User: A histidine sits partway along a helix in the site I'm looking at, on a plasmid stabilization protein from Pseudomonadota. The binder is a nanobody, and both chains are numbered sequentially.

Target: MRHFFSAEALSDLQRLHDFIAQENPAAASHVARELLDGISGLRRFPRMGKRVVIAPEQQAPDEIRDWLTGNYIVRYLILDDRIIILRIWHGKEDRG

Starting nanobody: EVQLVESGGGLVQPGGSLRLSCVGSGRISSIFFVGWYRQAPGQEPEFLARIFIFGNTYYADSVKGRFTISRDLAKSTVYLQMDYLKPEDTAVYYCNALLIDDGGEAWGQGTQVTVSS

Backbone model:
């Protein structure tokens, strides 16, 4: 099983890096590296993320999951032969 | 895997310029960013500049305005243009890359820059 990043997820990762890098470029690089390593691990246990909750008592399709790691949230889609990384947020960000 | 090779270092007088090159080979399409660092003897490595997969750039304050990072996608090469060089810029300069598929890093072997009259 392989994983792929959407254009939005790549842009999210860059934005998160840029935010940290304003104060500490080394920390930004470290966070990006750890996040990418953790994301690669989703291939082994694709369903370890939580199902997305649209509203109280309502959930998105089982194939869409949120994986929480440290202060970050990774939203991804599970397909038969791959995972698609959809979005990446910091936990304090407004996801809309 | 990705291999990086730096070149373009050498001896230059204060106030002079050099352009460093970082040539990538292998799985270069998996690179999220390429960055430049330098290390003088007995010191910790210092971040200088970074260029991302989408082409945007970021610079350390210590070199902003003097150093410019750029790339030539057709040659799989990232450049560091260094202007108004000072003796304190003397160091070994390294490029590195962060790989998107697993967060792995690739490092070049380094190229020496010496700024001396």
């Amino acid at each position: 099983m392989r994983h792929f990043f959407s254009a939005e997820a790549l842009s999210d990762l860059q934005r998160l890096h840029d935010f940290i890098a304003q104060e500490n470029p080394a920390a930004a690089s470290h966070v990006a590296r750890e996040l990418l390593d953790g994301i690669s691990g989703l291939r082994r246990f694709p369903r370890m993320g939580k199902r997305v909750v649209i509203a109280p008592e309502q959930q998105a399709p089982d194939e869409i999951r949120d994986w929480l790691t440290g202060n970050y949230i990774v939203r991804y889609l599970i397909l038969d032969d791959r995972i698609i990384i959809l979005r990446i947020w910091h936990g304090k960000e407004d996801r809309g | 895997e990705v291999q990086l090779v730096e070149s373009g270092g050498g001896l230059v007088q204060p106030g002079g310029s050099l352009r460093l090159s970082c040539v990538g080979s292998g799985r270069i399409s998996s690179i999220f960013f390429v960055g430049w660092y330098r290390q003088a003897p007995g010191q910790e490595p210092e971040f200088l500049a970074r260029i991302f997969i989408f082409g945007n750039t970021y610079y350390a304050d210590s070199v902003k305005g003097r150093f410019t990072i750029s790339r030539d996608l057709a040659k799989s090469t990232v450049y560091l243009q260094m202007d108004y060089l000072k003796p304190e810029d003397t160091a070994v300069y390294y490029c590195n890359a962060l790989l998107i598929d697993d967060g792995g890093e690739a490092w070049g072997q380094g190229t020496q820059v010496t700024v001396s009259s």

How do they fit together?

Advisor: None of these binders has been made or tested, so all structures and binding effects are predictions. That histidine, the target's His17, meets the nanobody's CDR2. CDR1 lies against the target's Leu13 and Gln14, while CDR3 reaches its Phe5, Leu10 and a second helix bearing Arg33 and Leu36. Each candidate is compared with the template, the best design so far.

User: What does F32R do in CDR1?

Advisor: It brings a large predicted loss. The binder's Phe32 rests on target Leu13 and Gln14, whereas the arginine candidate has no reliable placement. A charge probably suits that partly greasy surface poorly.

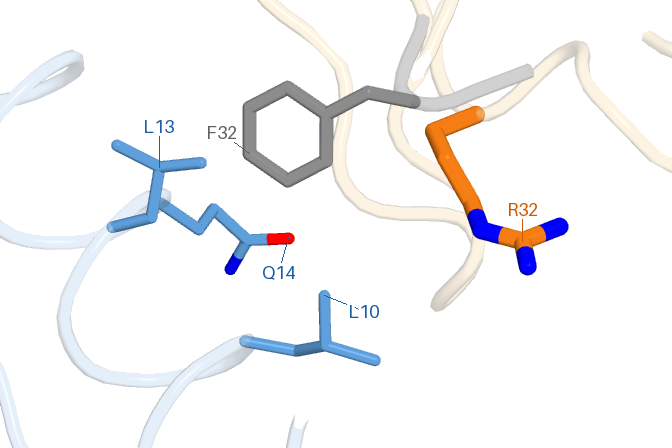
F32R laid onto the template's pose near target Leu10, Leu13 and Gln14, with the old side chain gray, the new orange and target residues blue. Here and below, any dashes link polar atoms that lie close in one sampled model; some don't hold up in repeat predictions, and the text doesn't count them.

User: And F52N, in CDR2?

Advisor: Predicted binding is reduced. Phe52 lies against target Gln14 and His17. The model cannot settle on a complex with asparagine, which may be too polar to replace that packing.

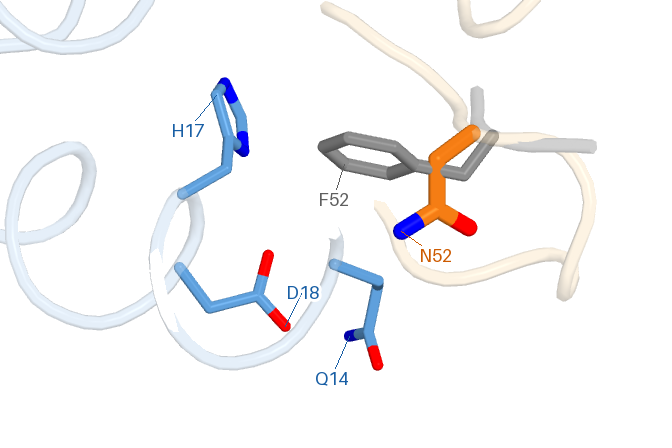
F52N beside target Gln14, His17 and Asp18.

User: What about F52W?

Advisor: This candidate comes out far behind in the prediction, again with an uncertain pose. The larger ring may not fit against target Gln14 and His17.

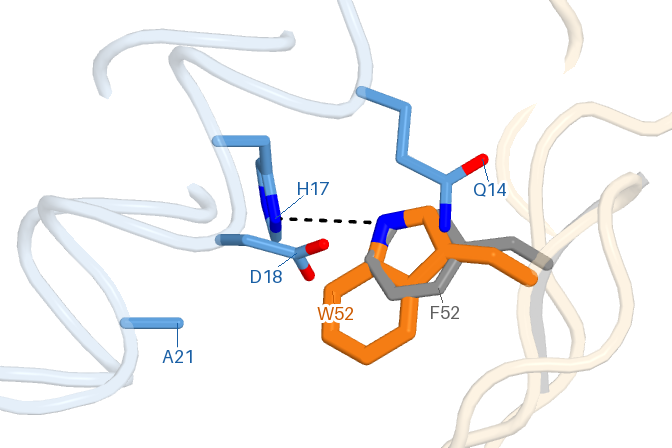
F52W with target Gln14, His17, Asp18 and Ala21.

User: How does F33L fare in CDR1?

Advisor: It is expected to be a much weaker binder. Phe33 only grazes target His17 and Ser29, and leucine yields no dependable pose. Such light contact doesn't explain the loss; perhaps the ring supports neighboring binder side chains.

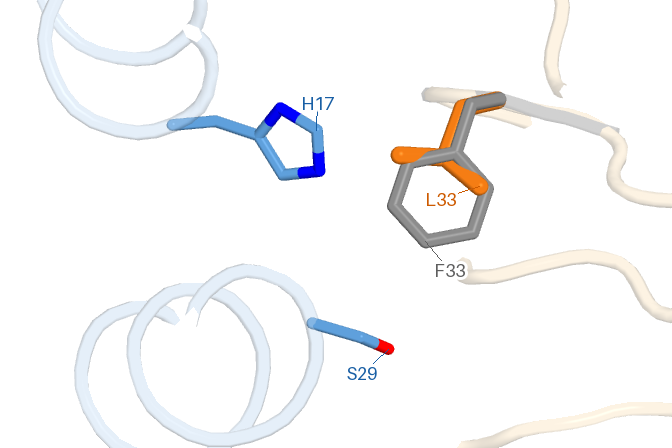
F33L laid onto the template's pose near target His17 and Ser29.

User: What happens with F54L in CDR2?

Advisor: Predicted binding is improved, and this becomes the template. Leucine keeps the ring's contacts with target Leu10 and Ser11, while the binder's Ile100 now reaches target Leu36. A smaller hydrophobic group may let the loops seat more comfortably.

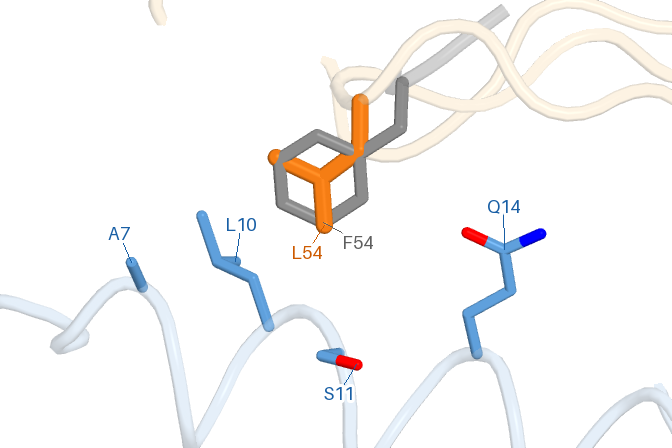
F54L among target Ala7, Leu10, Ser11 and Gln14.

User: And G103V, in CDR3?

Advisor: It is expected to reduce affinity sharply. Gly103 just brushes target Arg33, Leu36 and Asp37, and with valine the binding position is unresolved. The loop may need glycine's tiny size or its backbone freedom.

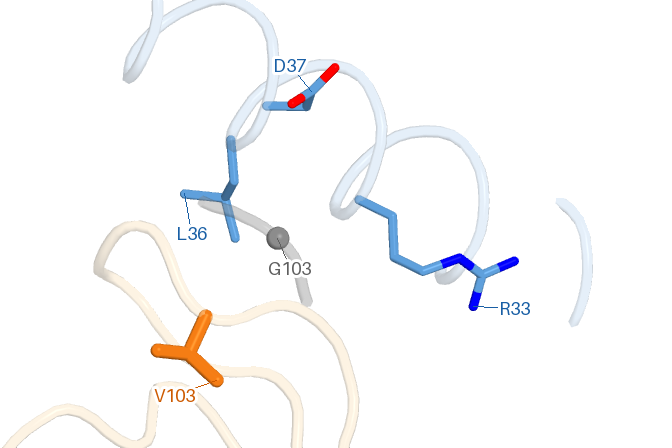
G103V laid onto the template's pose by target Arg33, Leu36 and Asp37.

User: What does L54I do?

Advisor: Predicted binding is essentially unchanged, so leucine stays. Isoleucine retains target Leu10 and Ser11 and adds Gln14, and the binder's Arg50 gains a hydrogen bond to target Ser29. Extra contacts need not pay off; either aliphatic shape seems to serve.

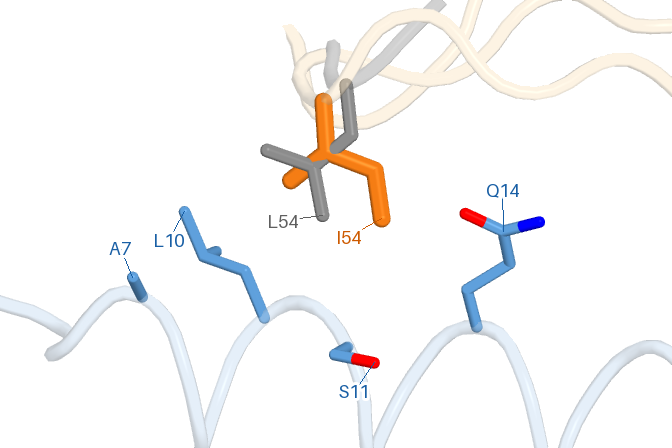
L54I among target Ala7, Leu10, Ser11 and Gln14.

User: How about F33Y?

Advisor: That is a predicted gain, and it joins the template. Where phenylalanine skims target Ser29, tyrosine forms a hydrogen bond, as does the binder's Arg50. Keeping the ring while offering a hydroxyl to the serine plausibly explains the benefit.

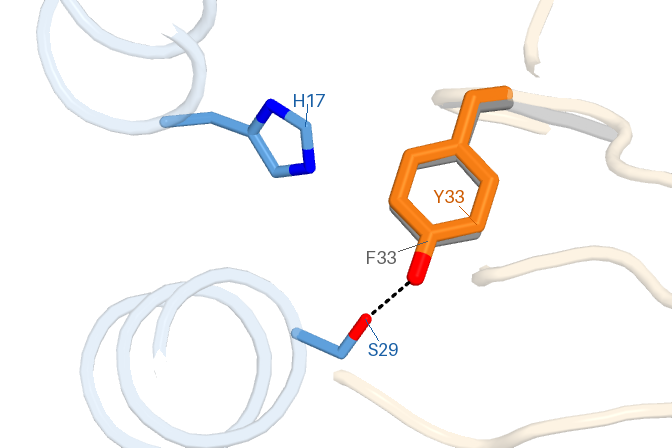
F33Y beside target His17 and Ser29.

User: And N56S in CDR2?

Advisor: Expected affinity stays about level, and the template keeps asparagine. Serine trades packing on target Gln14 for a hydrogen bond to it. The binder's Arg27 also comes near target Arg2, and those like charges might offset any benefit.

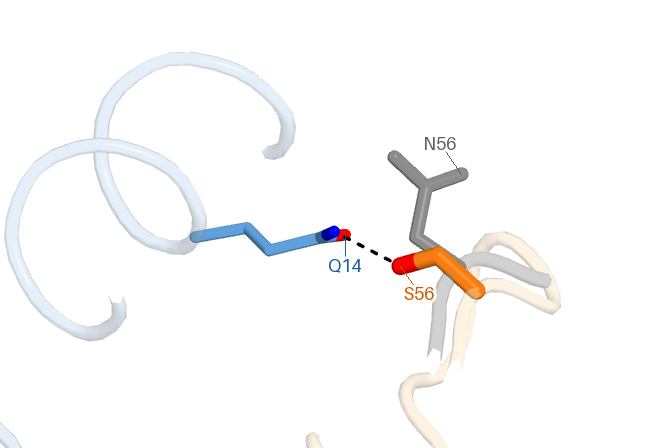
N56S next to target Gln14.

User: What comes of Y58F, in the same loop?

Advisor: It comes out ahead in the prediction and is carried forward. Phenylalanine still rests on target Ala21 but gives up tyrosine's hydrogen bond to that residue's backbone, and the binder's Arg50 stops packing on target His17. These losses don't explain the gain, though a hydroxyl can cost more to strip of water than its bond repays.

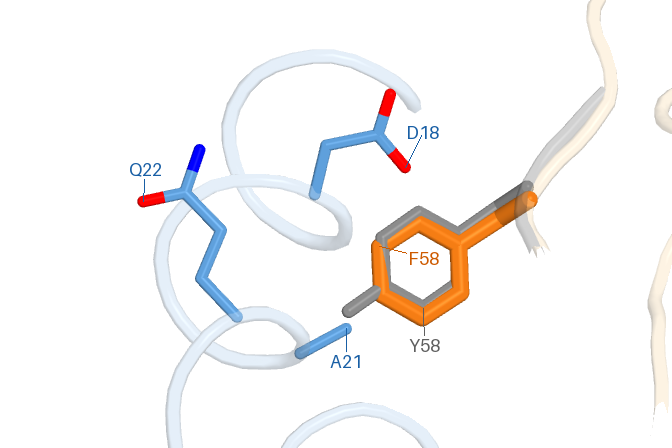
Y58F with target Asp18, Ala21 and Gln22.

User: What about F32T?

Advisor: Predicted binding is greatly reduced. In this template Phe32 spans target Leu10, Leu13 and Gln14. Threonine gives no trustworthy complex, and is probably too short and polar to cover that patch.

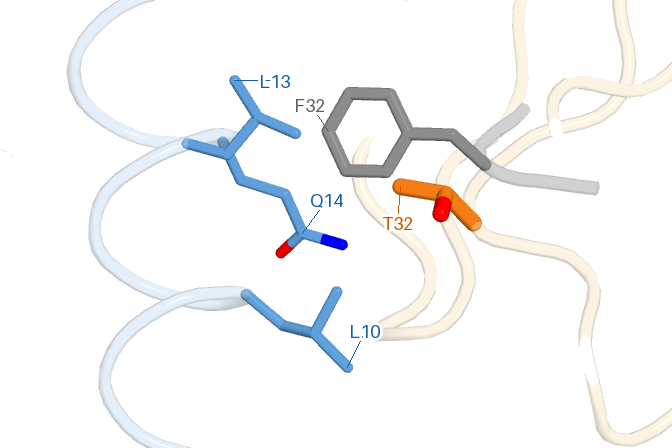
F32T near target Leu10, Leu13 and Gln14.

User: And F32M?

Advisor: The candidate is expected to be a weaker binder. Methionine keeps only target Leu13. The binder's Ile100 also loses target Leu10 and Leu36, although its Arg50 regains target His17. A flexible chain may fill this space less well.

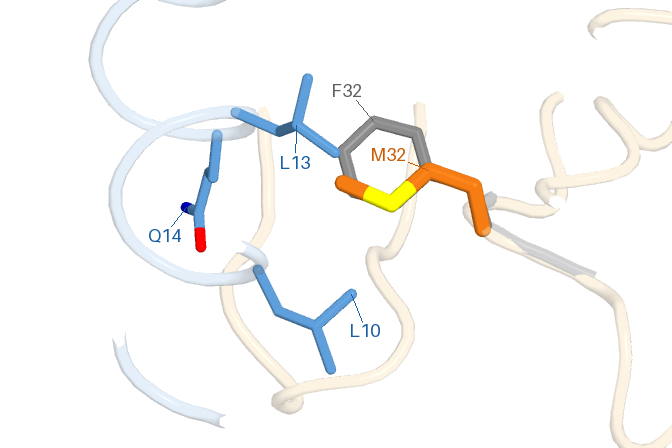
F32M near target Leu10, Leu13 and Gln14.

User: How does F32L compare?

Advisor: It roughly ties with the template in the prediction, so Phe32 remains. Leucine also touches only target Leu13, and the binder's Ile100 loses the same two partners. Contacts therefore don't explain why it fares better than methionine, but an aromatic ring appears dispensable here.

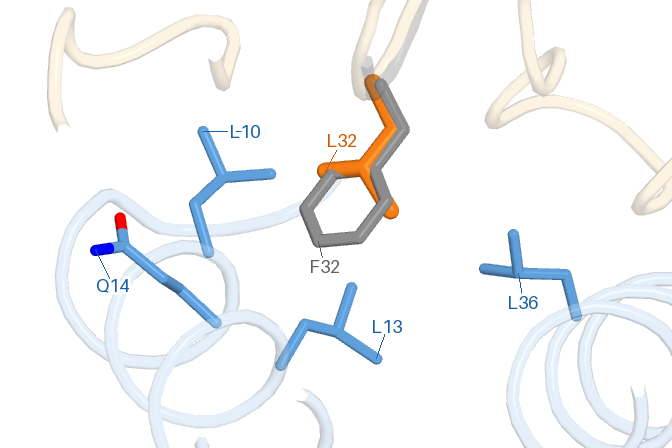
F32L with target Leu10, Leu13, Gln14 and Leu36.

User: What does L54F do in this template?

Advisor: The reversal is a predicted loss. Both side chains touch target Leu10 and Ser11, but with the ring, the binder's Ile100 loses target Leu36 while its Arg50 picks up target His17. Leucine is thus favored over phenylalanine in two backgrounds, possibly for its smaller bulk.

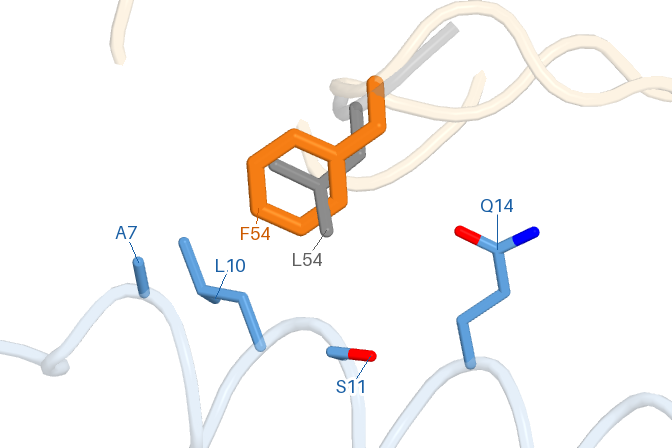
L54F among target Ala7, Leu10, Ser11 and Gln14.

User: And E105D in CDR3?

Advisor: It is expected to reduce affinity. Both acids pack against target Arg33 and form a salt bridge with it, so the contacts offer no explanation. Glutamate's extra carbon may allow a more relaxed geometry.

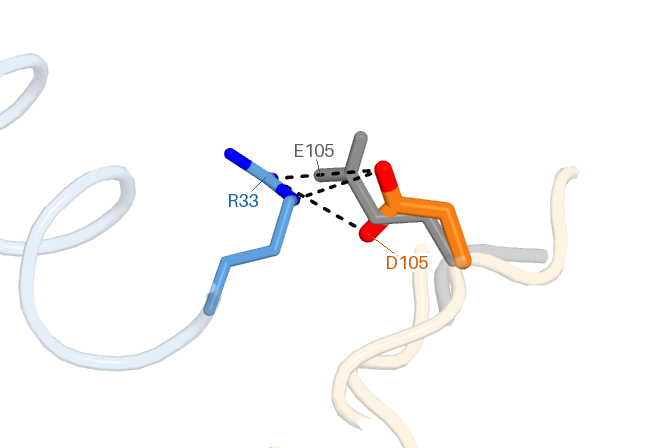
E105D beside target Arg33.

User: What happens with I100L, also in CDR3?

Advisor: This change is expected to enhance affinity and enters the template. Leucine holds on to target Phe5 and Leu10 but drops Leu36, and the binder's Asp101 loses its backbone hydrogen bond to target His3. Fewer contacts cannot account for the gain; leucine's branching may simply fit this hydrophobic patch better.

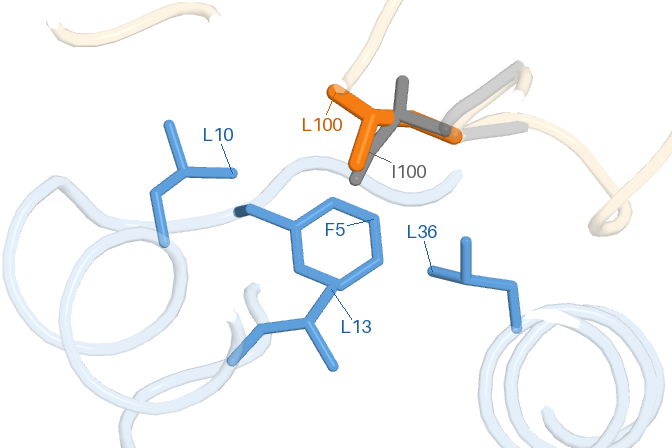
I100L with target Phe5, Leu10, Leu13 and Leu36.

User: And F52V?

Advisor: It is expected to be a stronger binder, so it becomes the template. Valine keeps target Gln14 but releases His17, against which the binder's Phe32 and Tyr33 now pack. The binder's Arg50 gains packing on target Pro25, while its Leu54 loses target Leu10. A compact nonpolar residue seems to make room for its neighbors without asparagine's polarity or tryptophan's bulk, though those two were assessed on the starting design.

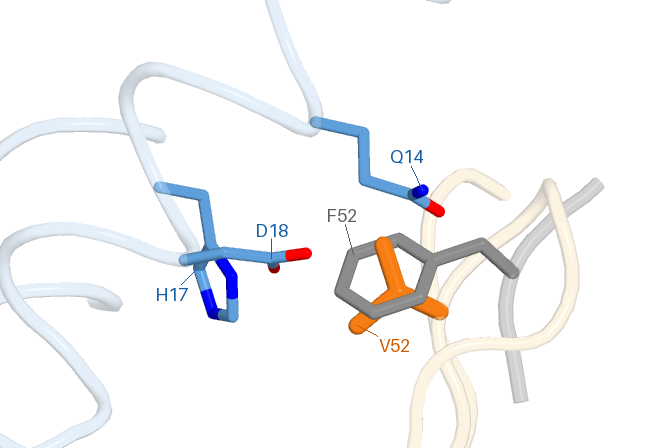
F52V beside target Gln14, His17 and Asp18.

User: Which design is best overall?

Advisor: The one carrying F33Y, F52V, F54L, Y58F and I100L. It comes out far ahead of the start in the prediction, with a confidently modelled interface.

Its sequence: EVQLVESGGGLVQPGGSLRLSCVGSGRISSIFYVGWYRQAPGQEPEFLARIVILGNTFYADSVKGRFTISRDLAKSTVYLQMDYLKPEDTAVYYCNALLLDDGGEAWGQGTQVTVSS

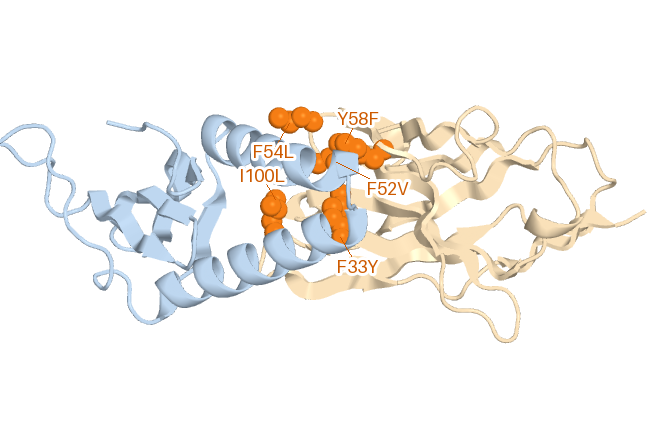
The whole final complex, target pale blue and binder pale orange, with side chains that differ from the start as orange spheres.

User: So what does this target want from a binder?

Advisor: The predictions favor nonpolar packing along the target helix from Leu10 to Gln22, with a few well-placed polar partners. On the binder, that means phenylalanine or leucine at 32 against target Leu13, compact valine at 52 against Gln14, leucine or isoleucine at 54 by Ser11, and phenylalanine at 58 over Ala21. The binder's Tyr33 and Arg50 both engage target His17 and hydrogen-bond to Ser29.

In CDR3, the predictions favor leucine at 100 against target Phe5 and Leu10, glycine at 103, and glutamate at 105 for target Arg33. The binder's Leu98 also covers target Ala32, Arg33 and Leu36, and its framework Phe47 meets Pro25, though neither they nor Arg50 are varied here.

The predictions argue against arginine, threonine or methionine at binder position 32, leucine at 33, asparagine or tryptophan at 52, phenylalanine at 54, valine at 103 and the shorter acid at 105.